# Mutating a minibinder against a plant methyltransferase

The target is an S-adenosyl-L-methionine-dependent methyltransferase from Mesangiospermae, or possibly one domain of it.

Target sequence: MANWSAENAKKAYLQALKMAKRGKEPDVAEFISAIAAGNNAQLMMVSSAGVAGSATLALAAAAHQTNGRVVCICCDQIESDASRKALGVHGDRVEFVVGDVKTLLLGEYKGADFVLVDCDITNAKEVFLAAFKGANKNGAIVVGYNVKHRVSRWRQLKASFLPIGEGLLVAKIDPNIVKVNDDKVVQRKSRWIVQVDKCTGEEHIFRVTSPDRKMQIEV

Starting binder: MDDEELEELEEMVQRIKDSDEIDVEEIIEAFREIGRKVRDGYSNWDEISSLLAEALDLLYMYLFE

Here is the predicted structure of the unmutated complex.
């Protein structure tokens, strides 16, 4: 929990709720905002499958708490203009750039500490992996949203799944993980596993904990 | 929210904190209940705010531990 701020996460969560302007229940945007703000994100990148929406607003809410930057990557100027208009006054902290998402994440915007990827884009996995490669090596978080039933495509990544909305996939680059040996790095503190029932197609999500403790606790 | 509803919410969060296995569905349900109280204009803001911070700590543990 070295950089976690529950207070920042709380404030960003509440800000995101207010920005939604709807009486609906909390959704993925509030969680995105809380995760970004709680980890004190300073450079937040977002790639959406179209005009910027609630996910980008969530980062704007987080930026209010962290005093950070939000960069929304758009495929062309039409999308950029539409996105700026759609966000209105809430987008005042949002920078809009036009370009290829992977190129920007690996080049001009290398070193982002929070990268948000809409998994509805056609090359989402490539963008997600580029985000990891370009992210801040001292610590970063990469989040995929709209994961849906694609979670099995992603389970080989060391990422946590949050089953809210259409699904969030959350991965952390932690510089505090010490490699004892390049051949034998132990990084199995906690993670999730998705198991699909072959007969019904039902998904069962399990959190894996330390084996030594599990032997004493139970099933 | 009356005292019974607050007590039920506090017990929900405490049960998650006391569990040896984290059930993400319970964490999400706690967030949904807290969110409804915030949107409905619940007057016990200090308690709801504290519970939200506790739920966020549980979410962090689920995601990153």
């Amino acid at each position: 929990m070295a950089n976690w701020s529950a207070e920042n996460a709380k404030k960003a969560y509440l800000q995101a709720l207010k920005m939604a302007k709807r009486g609906k229940e909390p959704d993925v945007a509030e969680f995105i905002s809380a995760i970004a703000a709680g980890n004190n994100a300073q450079l937040m990148m977002v790639s959406s499958a179209g005009v910027a929406g609630s996910a980008t607003l969530a980062l704007a809410a987080a930026a209010h708490q962290t005093n950070g930057r939000v960069v929304c990557i758009c495929c062309d100027q039409i999308e950029s203009d539409a996105s700026r208009k759609a966000l209105g006054v809430h987008g005042d902290r949002v920078e809009f750039v036009v370009g290829d998402v992977k190129t920007l994440l690996l080049g001009e915007y290398k070193g982002a500490d929070f990268v948000l990827v809409d998994c509805d884009i056609t090359n989402a996995k490539e963008v997600f992996l580029a985000a990891f490669k370009g992210a801040n090596k001292n610590g970063a978080i990469v989040v995929g949203y709209n994961v849906k039933h694609r979670v099995s495509r992603w389970r080989q990544l060391k990422a946590s799944f949050l089953p809210i909305g259409e699904g969030l996939l959350v991965a952390k680059i932690d510089p505090n993980i010490v490699k004892v040996n390049d051949d034998k790095v132990v990084q199995r503190k906690s993670r999730w596993i998705v198991q699909v029932d072959k007969c019904t197609g039902e998904e069962h999500i399990f959190r894996v904990t330390s084996p030594d403790r599990k032997m004493q606790i139970e099933v | 929210m009356d005292d019974e509803e607050l007590e039920e919410l506090e017990e929900m969060v405490q049960r998650i904190k006391d569990s040896d296995e984290i059930d993400v569905e319970e964490i999400i349900e706690a967030f949904r209940e807290i969110g409804r109280k915030v949107r409905d204009g619940y007057s016990n803001w200090d308690e709801i705010s504290s519970l939200l911070a506790e739920a966020l700590d549980l979410l962090y543990m689920y995601l990153f531990e």

Every structure and binding outcome here comes from computation, not experiment.

## E21->Q, L52->N and Y62->D

Binder L52 packs against target K10, Y13 and L14, while Y62 rests on target F161 and hydrogen-bonds to its backbone. E21 has no steady partner. Would these mutations hurt binding?

Prediction: Yes, badly. The variant cannot be placed reliably on the target. Making two packing residues smaller and more polar is a plausible cause.

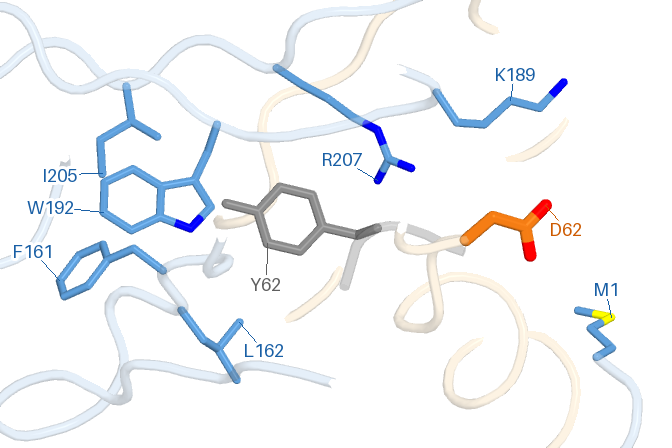
Y62->D overlaid on the earlier pose near target F161 and R207, with the old side chain gray, the new one orange and target residues blue. The close-ups each come from a single predicted structure, whose polar contacts are dashed; the text follows the consensus of the predictions, so the two can differ.

## Y60->H

Binder Y60 packs against target M1 and W4 and hydrogen-bonds to K172 and the M1 backbone. How does histidine change affinity?

Prediction: It probably leaves it unchanged. H60 keeps only the W4 contact, suggesting that the tyrosine's hydrogen bonds add little. The starting design remains the incumbent, the best so far.

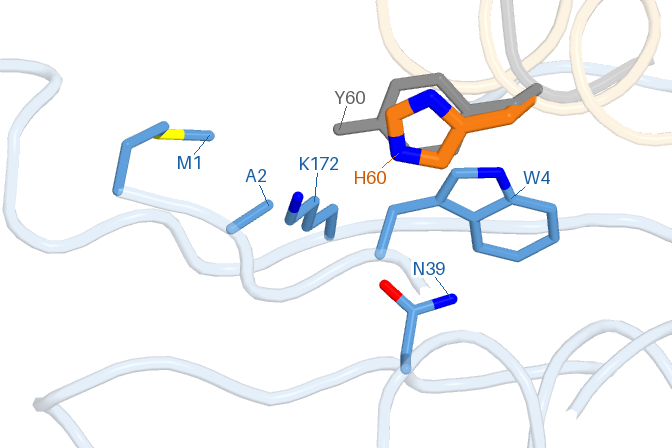
Y60->H beside target M1, W4 and K172.

## E25->Y, L56->E and D57->N

Binder E25 grazes target P163, L56 lies against A9 and K10, and D57 hydrogen-bonds to W4. How should this variant rank against the incumbent?

Prediction: Above it, so all three mutations carry forward. Y25 packs against target P163 and H204 and hydrogen-bonds to the E203 backbone. E56 adds target A6, and N57 keeps its hydrogen bond while reaching M1. Broader packing may explain the gain, but no single mutation can claim it.

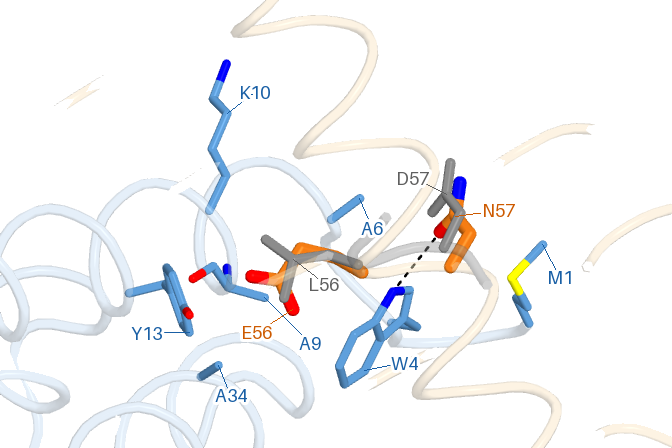
L56->E and D57->N near target M1, W4, A6, A9 and K10.

## E56->N

Binder E56 spans target A6, A9 and K10. Does a shorter, neutral side chain favour binding or disfavour it?

Prediction: Neither, it seems. N56 touches only target A9, so glutamate's charge and reach appear dispensable. The incumbent keeps E56.

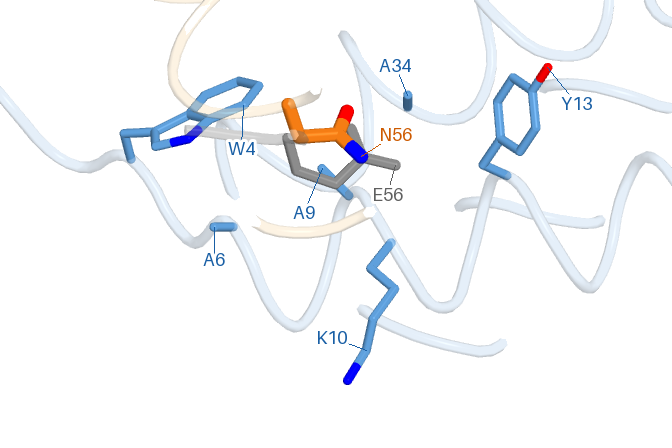
E56->N beside target A6, A9 and K10.

## I22->S and F64->Y

Binder I22, in a loop, brushes target F206. F64, on the last helix, nestles against target I141, V170 and K172. Would this pair hurt binding?

Prediction: Yes, severely. Y64 gains a hydrogen bond to target N39 but loses V170, and S22 only skims W192 and R207. The added hydroxyl may suit the largely nonpolar site poorly, though losing the isoleucine could also matter.

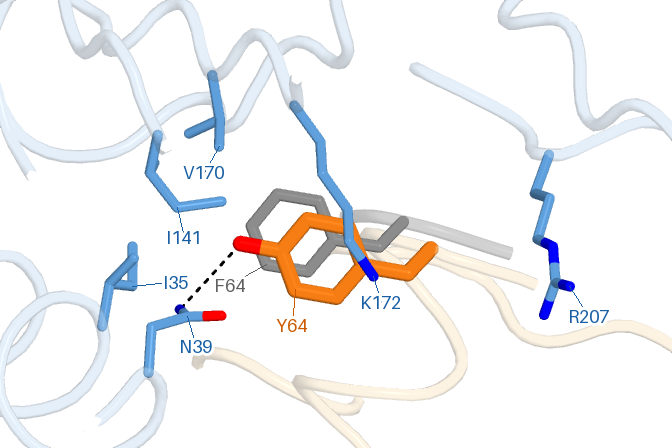
F64->Y among target N39, I141, V170 and K172.

## R32->N, L52->Q and L63->M

Binder R32 lightly touches target Y13, P26 and I164, and L52 packs against K10, Y13 and L14. L63 contacts target I35 and V170, with its backbone hydrogen-bonded to S160. How do these mutations change affinity?

Prediction: They probably lower it sharply. Q52 loses target L14, N32 stays peripheral, and M63 keeps leucine's contacts while adding L162. A polar amide in the nonpolar site at 52 is the likeliest suspect, although it is not tested alone.

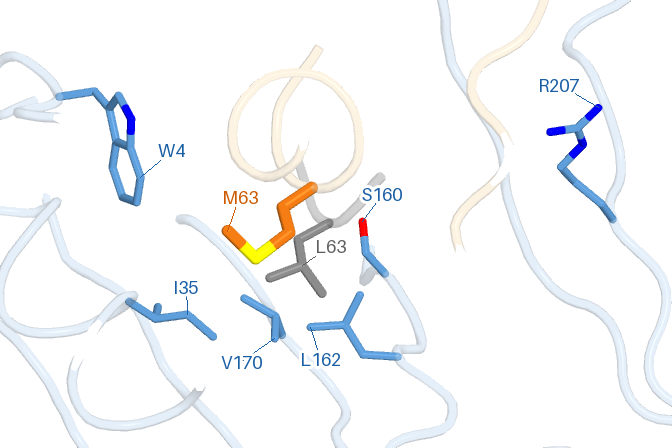
L63->M near target I35, S160, L162 and V170.

## D23->F

Binder D23 sits in a loop against target F206. Where should phenylalanine here rank against the incumbent?

Prediction: Far below it. F23 still touches target F206, and the contacts do not explain the drop. Aspartate may help shape the turn into the binder's second helix.

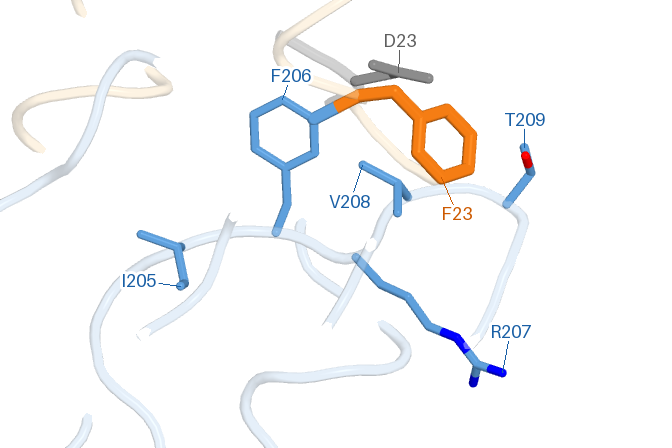
D23->F beside target F206 and R207.

## G35->P, M61->I and L63->S

Binder G35 and M61 only graze target L17 and R207, respectively, while L63 packs against I35 and V170. Do these mutations favour binding or disfavour it?

Prediction: They strongly disfavour it, and no dependable bound structure emerges. Proline could disrupt the second helix, and serine removes leucine's hydrophobic bulk. Either might be enough.

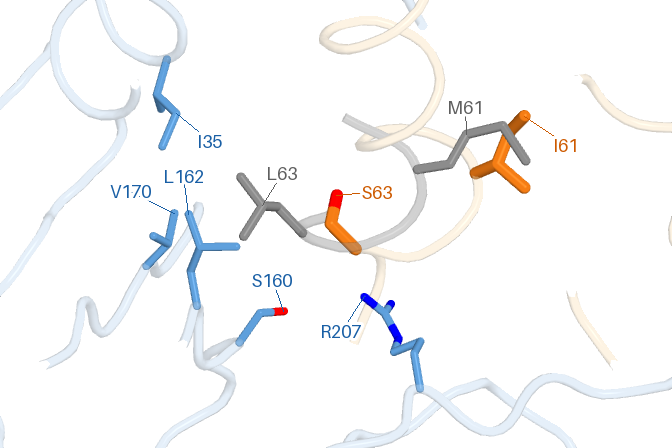
L63->S and M61->I overlaid on the earlier pose near target I35, V170 and R207.

## V24->L, R36->Y and Y60->F

Binder V24 packs against target P163 and I205, R36 forms a salt bridge with target E25, and Y60 lies against M1 and W4. Would these mutations hurt binding?

Prediction: Yes, greatly, and the binder's placement becomes uncertain. Since position 60 tolerates histidine, suspicion falls more on crowding at 24 or the loss of the salt bridge.

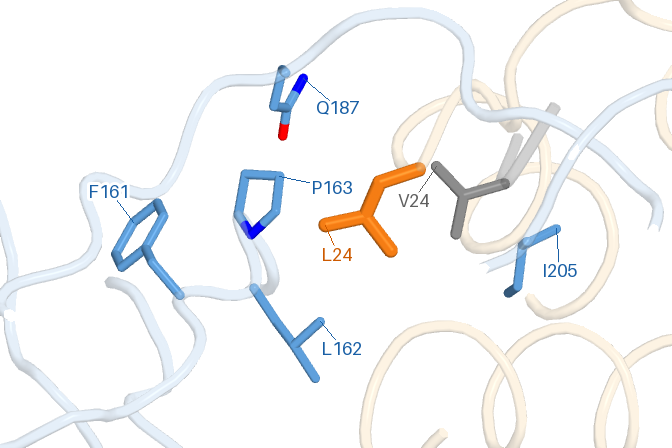
V24->L near target P163 and I205.

## F31->W and F64->A

Binder F31 packs against target Y13 and the target's own F31, and its backbone hydrogen-bonds to Y13. Binder F64 contacts target I141, V170 and K172. How does this pair change affinity?

Prediction: It probably lowers it steeply. W31 adds target P26 and E30, but A64 retains only a faint touch on K172. Emptying the site at 64 likely costs packing, though tryptophan may also crowd its neighbours.

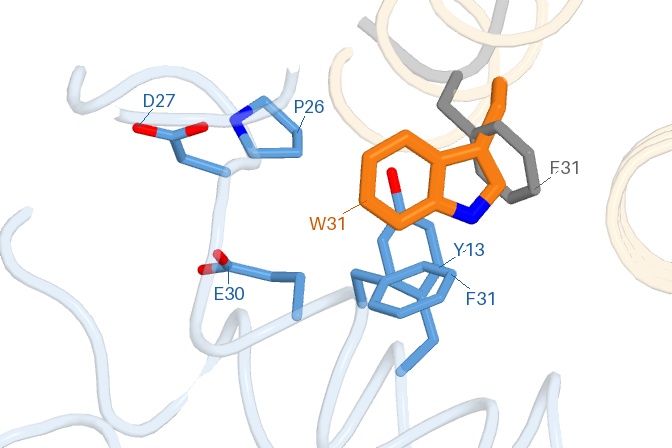
Binder F31->W among target Y13, P26, E30 and F31.

## Y25->A, R32->E and R39->Q

Binder Y25 engages target P163, H204 and the E203 backbone. R32 skims target Y13, P26 and I164, and R39 packs against G23 and hydrogen-bonds to its backbone. How should this variant rank?

Prediction: Far below the incumbent. A25 has no lasting contact, E32 stays marginal, and Q39 shifts to target L17 and the K24 backbone. Losing the ring may hurt, as may removing positive charge near target E25 and E30.

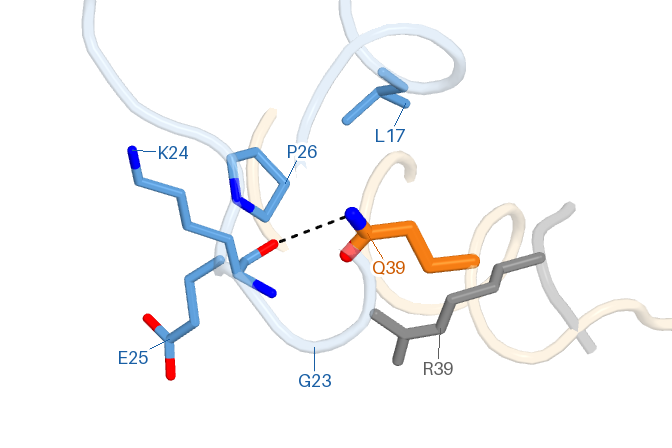
R39->Q near target L17, G23, K24 and E25.

## D23->N, R32->F and L52->V

Binder D23 rests on target F206, R32 brushes Y13, P26 and I164, and L52 covers K10, Y13 and L14. Do these mutations favour binding or disfavour it?

Prediction: They disfavour it. F32 packs against target E25 and P26, but N23 loses F206 and V52 no longer reaches Y13. Those losses may outweigh the new packing.

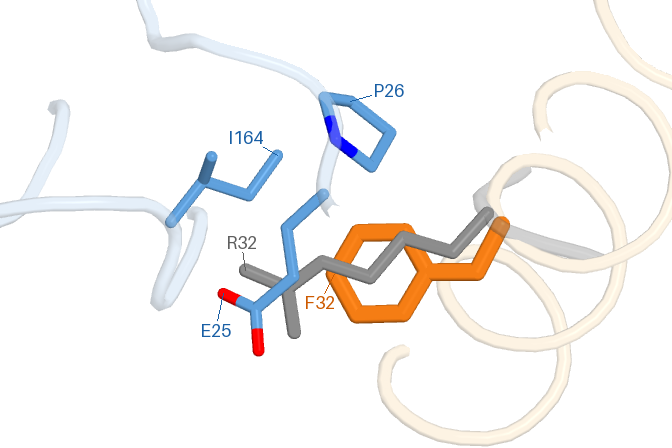
R32->F beside target E25, P26 and I164.

## E56->L and E65->A

Binder E56 contacts target A6, A9 and K10, and the terminal E65 hydrogen-bonds through its backbone to target R207. Would this pair hurt binding?

Prediction: Yes. L56 loses target A6, and A65 has no steady partner. Asparagine at 56 gives up A6 without penalty, so that loss is an unlikely cause. These positions may simply prefer polar side chains.

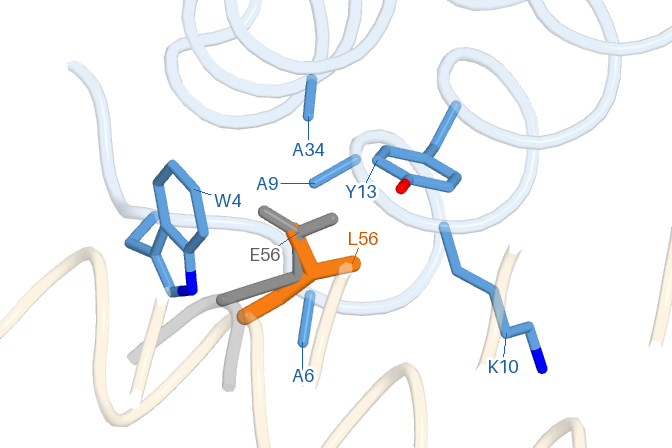
E56->L near target A6, A9 and K10.

## A53->I and E65->Q

Binder A53 just reaches target A6 and K10, while the backbone of E65 bonds to target R207. How do these mutations change affinity?

Prediction: They probably raise it, and both enter the incumbent. I53 packs against target A6, E7 and K10. Q65 loses the hydrogen bond and only brushes target R188, K189 and S190. Isoleucine filling space along the target's first helix is the likelier explanation, though neither mutation is isolated.

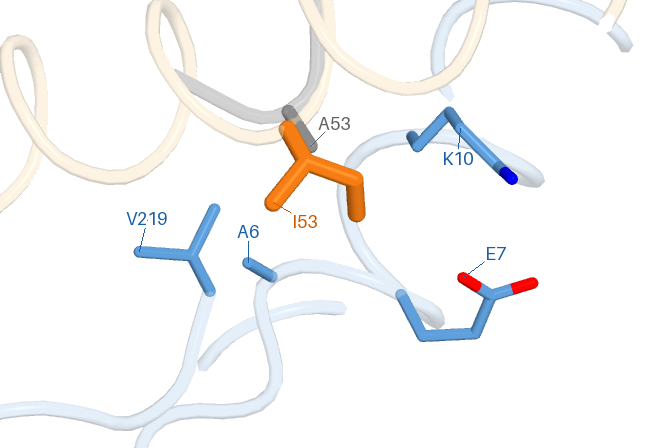
A53->I beside target A6, E7 and K10.

## W45->I

Binder W45 lies against target L14. Where should isoleucine here rank against the incumbent?

Prediction: About level with it. I45 makes no persistent target contact, so the large ring seems to contribute little. The incumbent retains W45.

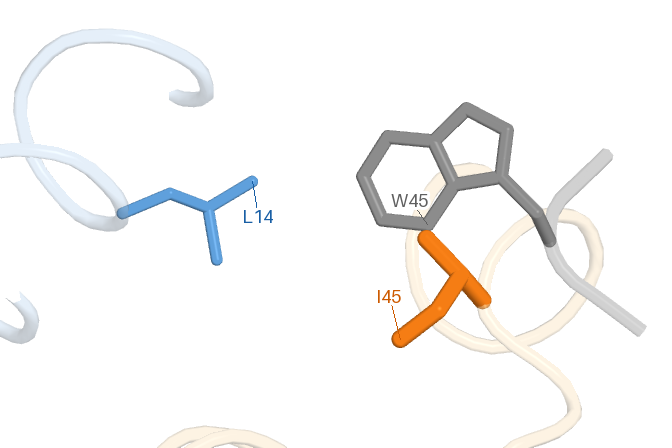
W45->I near target L14.

## G35->T

Binder G35, in the second helix, makes only faint contact with target L17 and P26. Does threonine favour binding or disfavour it?

Prediction: It favours it, and this variant becomes the incumbent. T35 packs against target L17 and P26 and hydrogen-bonds to Y13, while the binder's F31 backbone loses its bond to Y13 and R39 loses one to the K24 backbone. Threonine probably fills a gap while giving the tyrosine a polar partner.

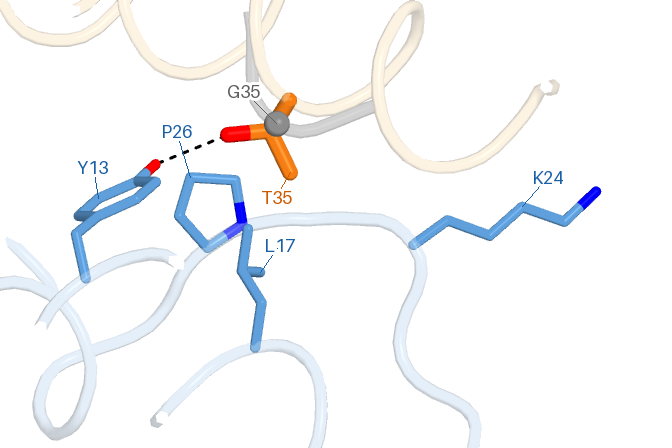
G35->T among target Y13, L17 and P26.

## What this target wants from a binder

The best design carries E25->Y, G35->T, A53->I, L56->E, D57->N and E65->Q. It is predicted to bind far better than the start, with a confidently modelled interface.

Final binder: MDDEELEELEEMVQRIKDSDEIDVYEIIEAFREITRKVRDGYSNWDEISSLLIEAENLLYMYLFQ

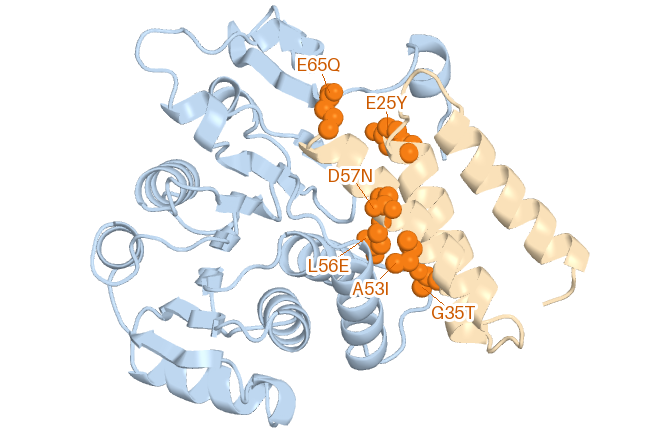
The final complex, with the target pale blue, the binder pale orange and side chains that differ from the start as orange spheres.

The predictions favour hydrophobic packing on two target surfaces. Along the target's first helix, binder L52 covers K10, Y13 and L14, I53 extends the coverage to A6 and E7, and F31 contacts Y13. Nearby, position 35 suits a small side chain that can both pack and hydrogen-bond, with threonine the only gain traced to a single mutation.

On the second surface, binder Y62, L63 and F64 cover target F161, I35, V170 and I141, while V24, Y25 and I28 gather around P163. The predictions favour keeping these aromatic and aliphatic side chains, along with binder R36 opposite target E25 and R39 near the G23 backbone. Most of this evidence comes from grouped mutations, so individual contributions remain uncertain.

Binder positions 45 and 60 look more forgiving, and 56 accepts either glutamate or asparagine. The predictions argue against phenylalanine at 23 and, less directly, against proline at 35, smaller or polar residues at 52, serine at 63, and alanine or tyrosine at 64.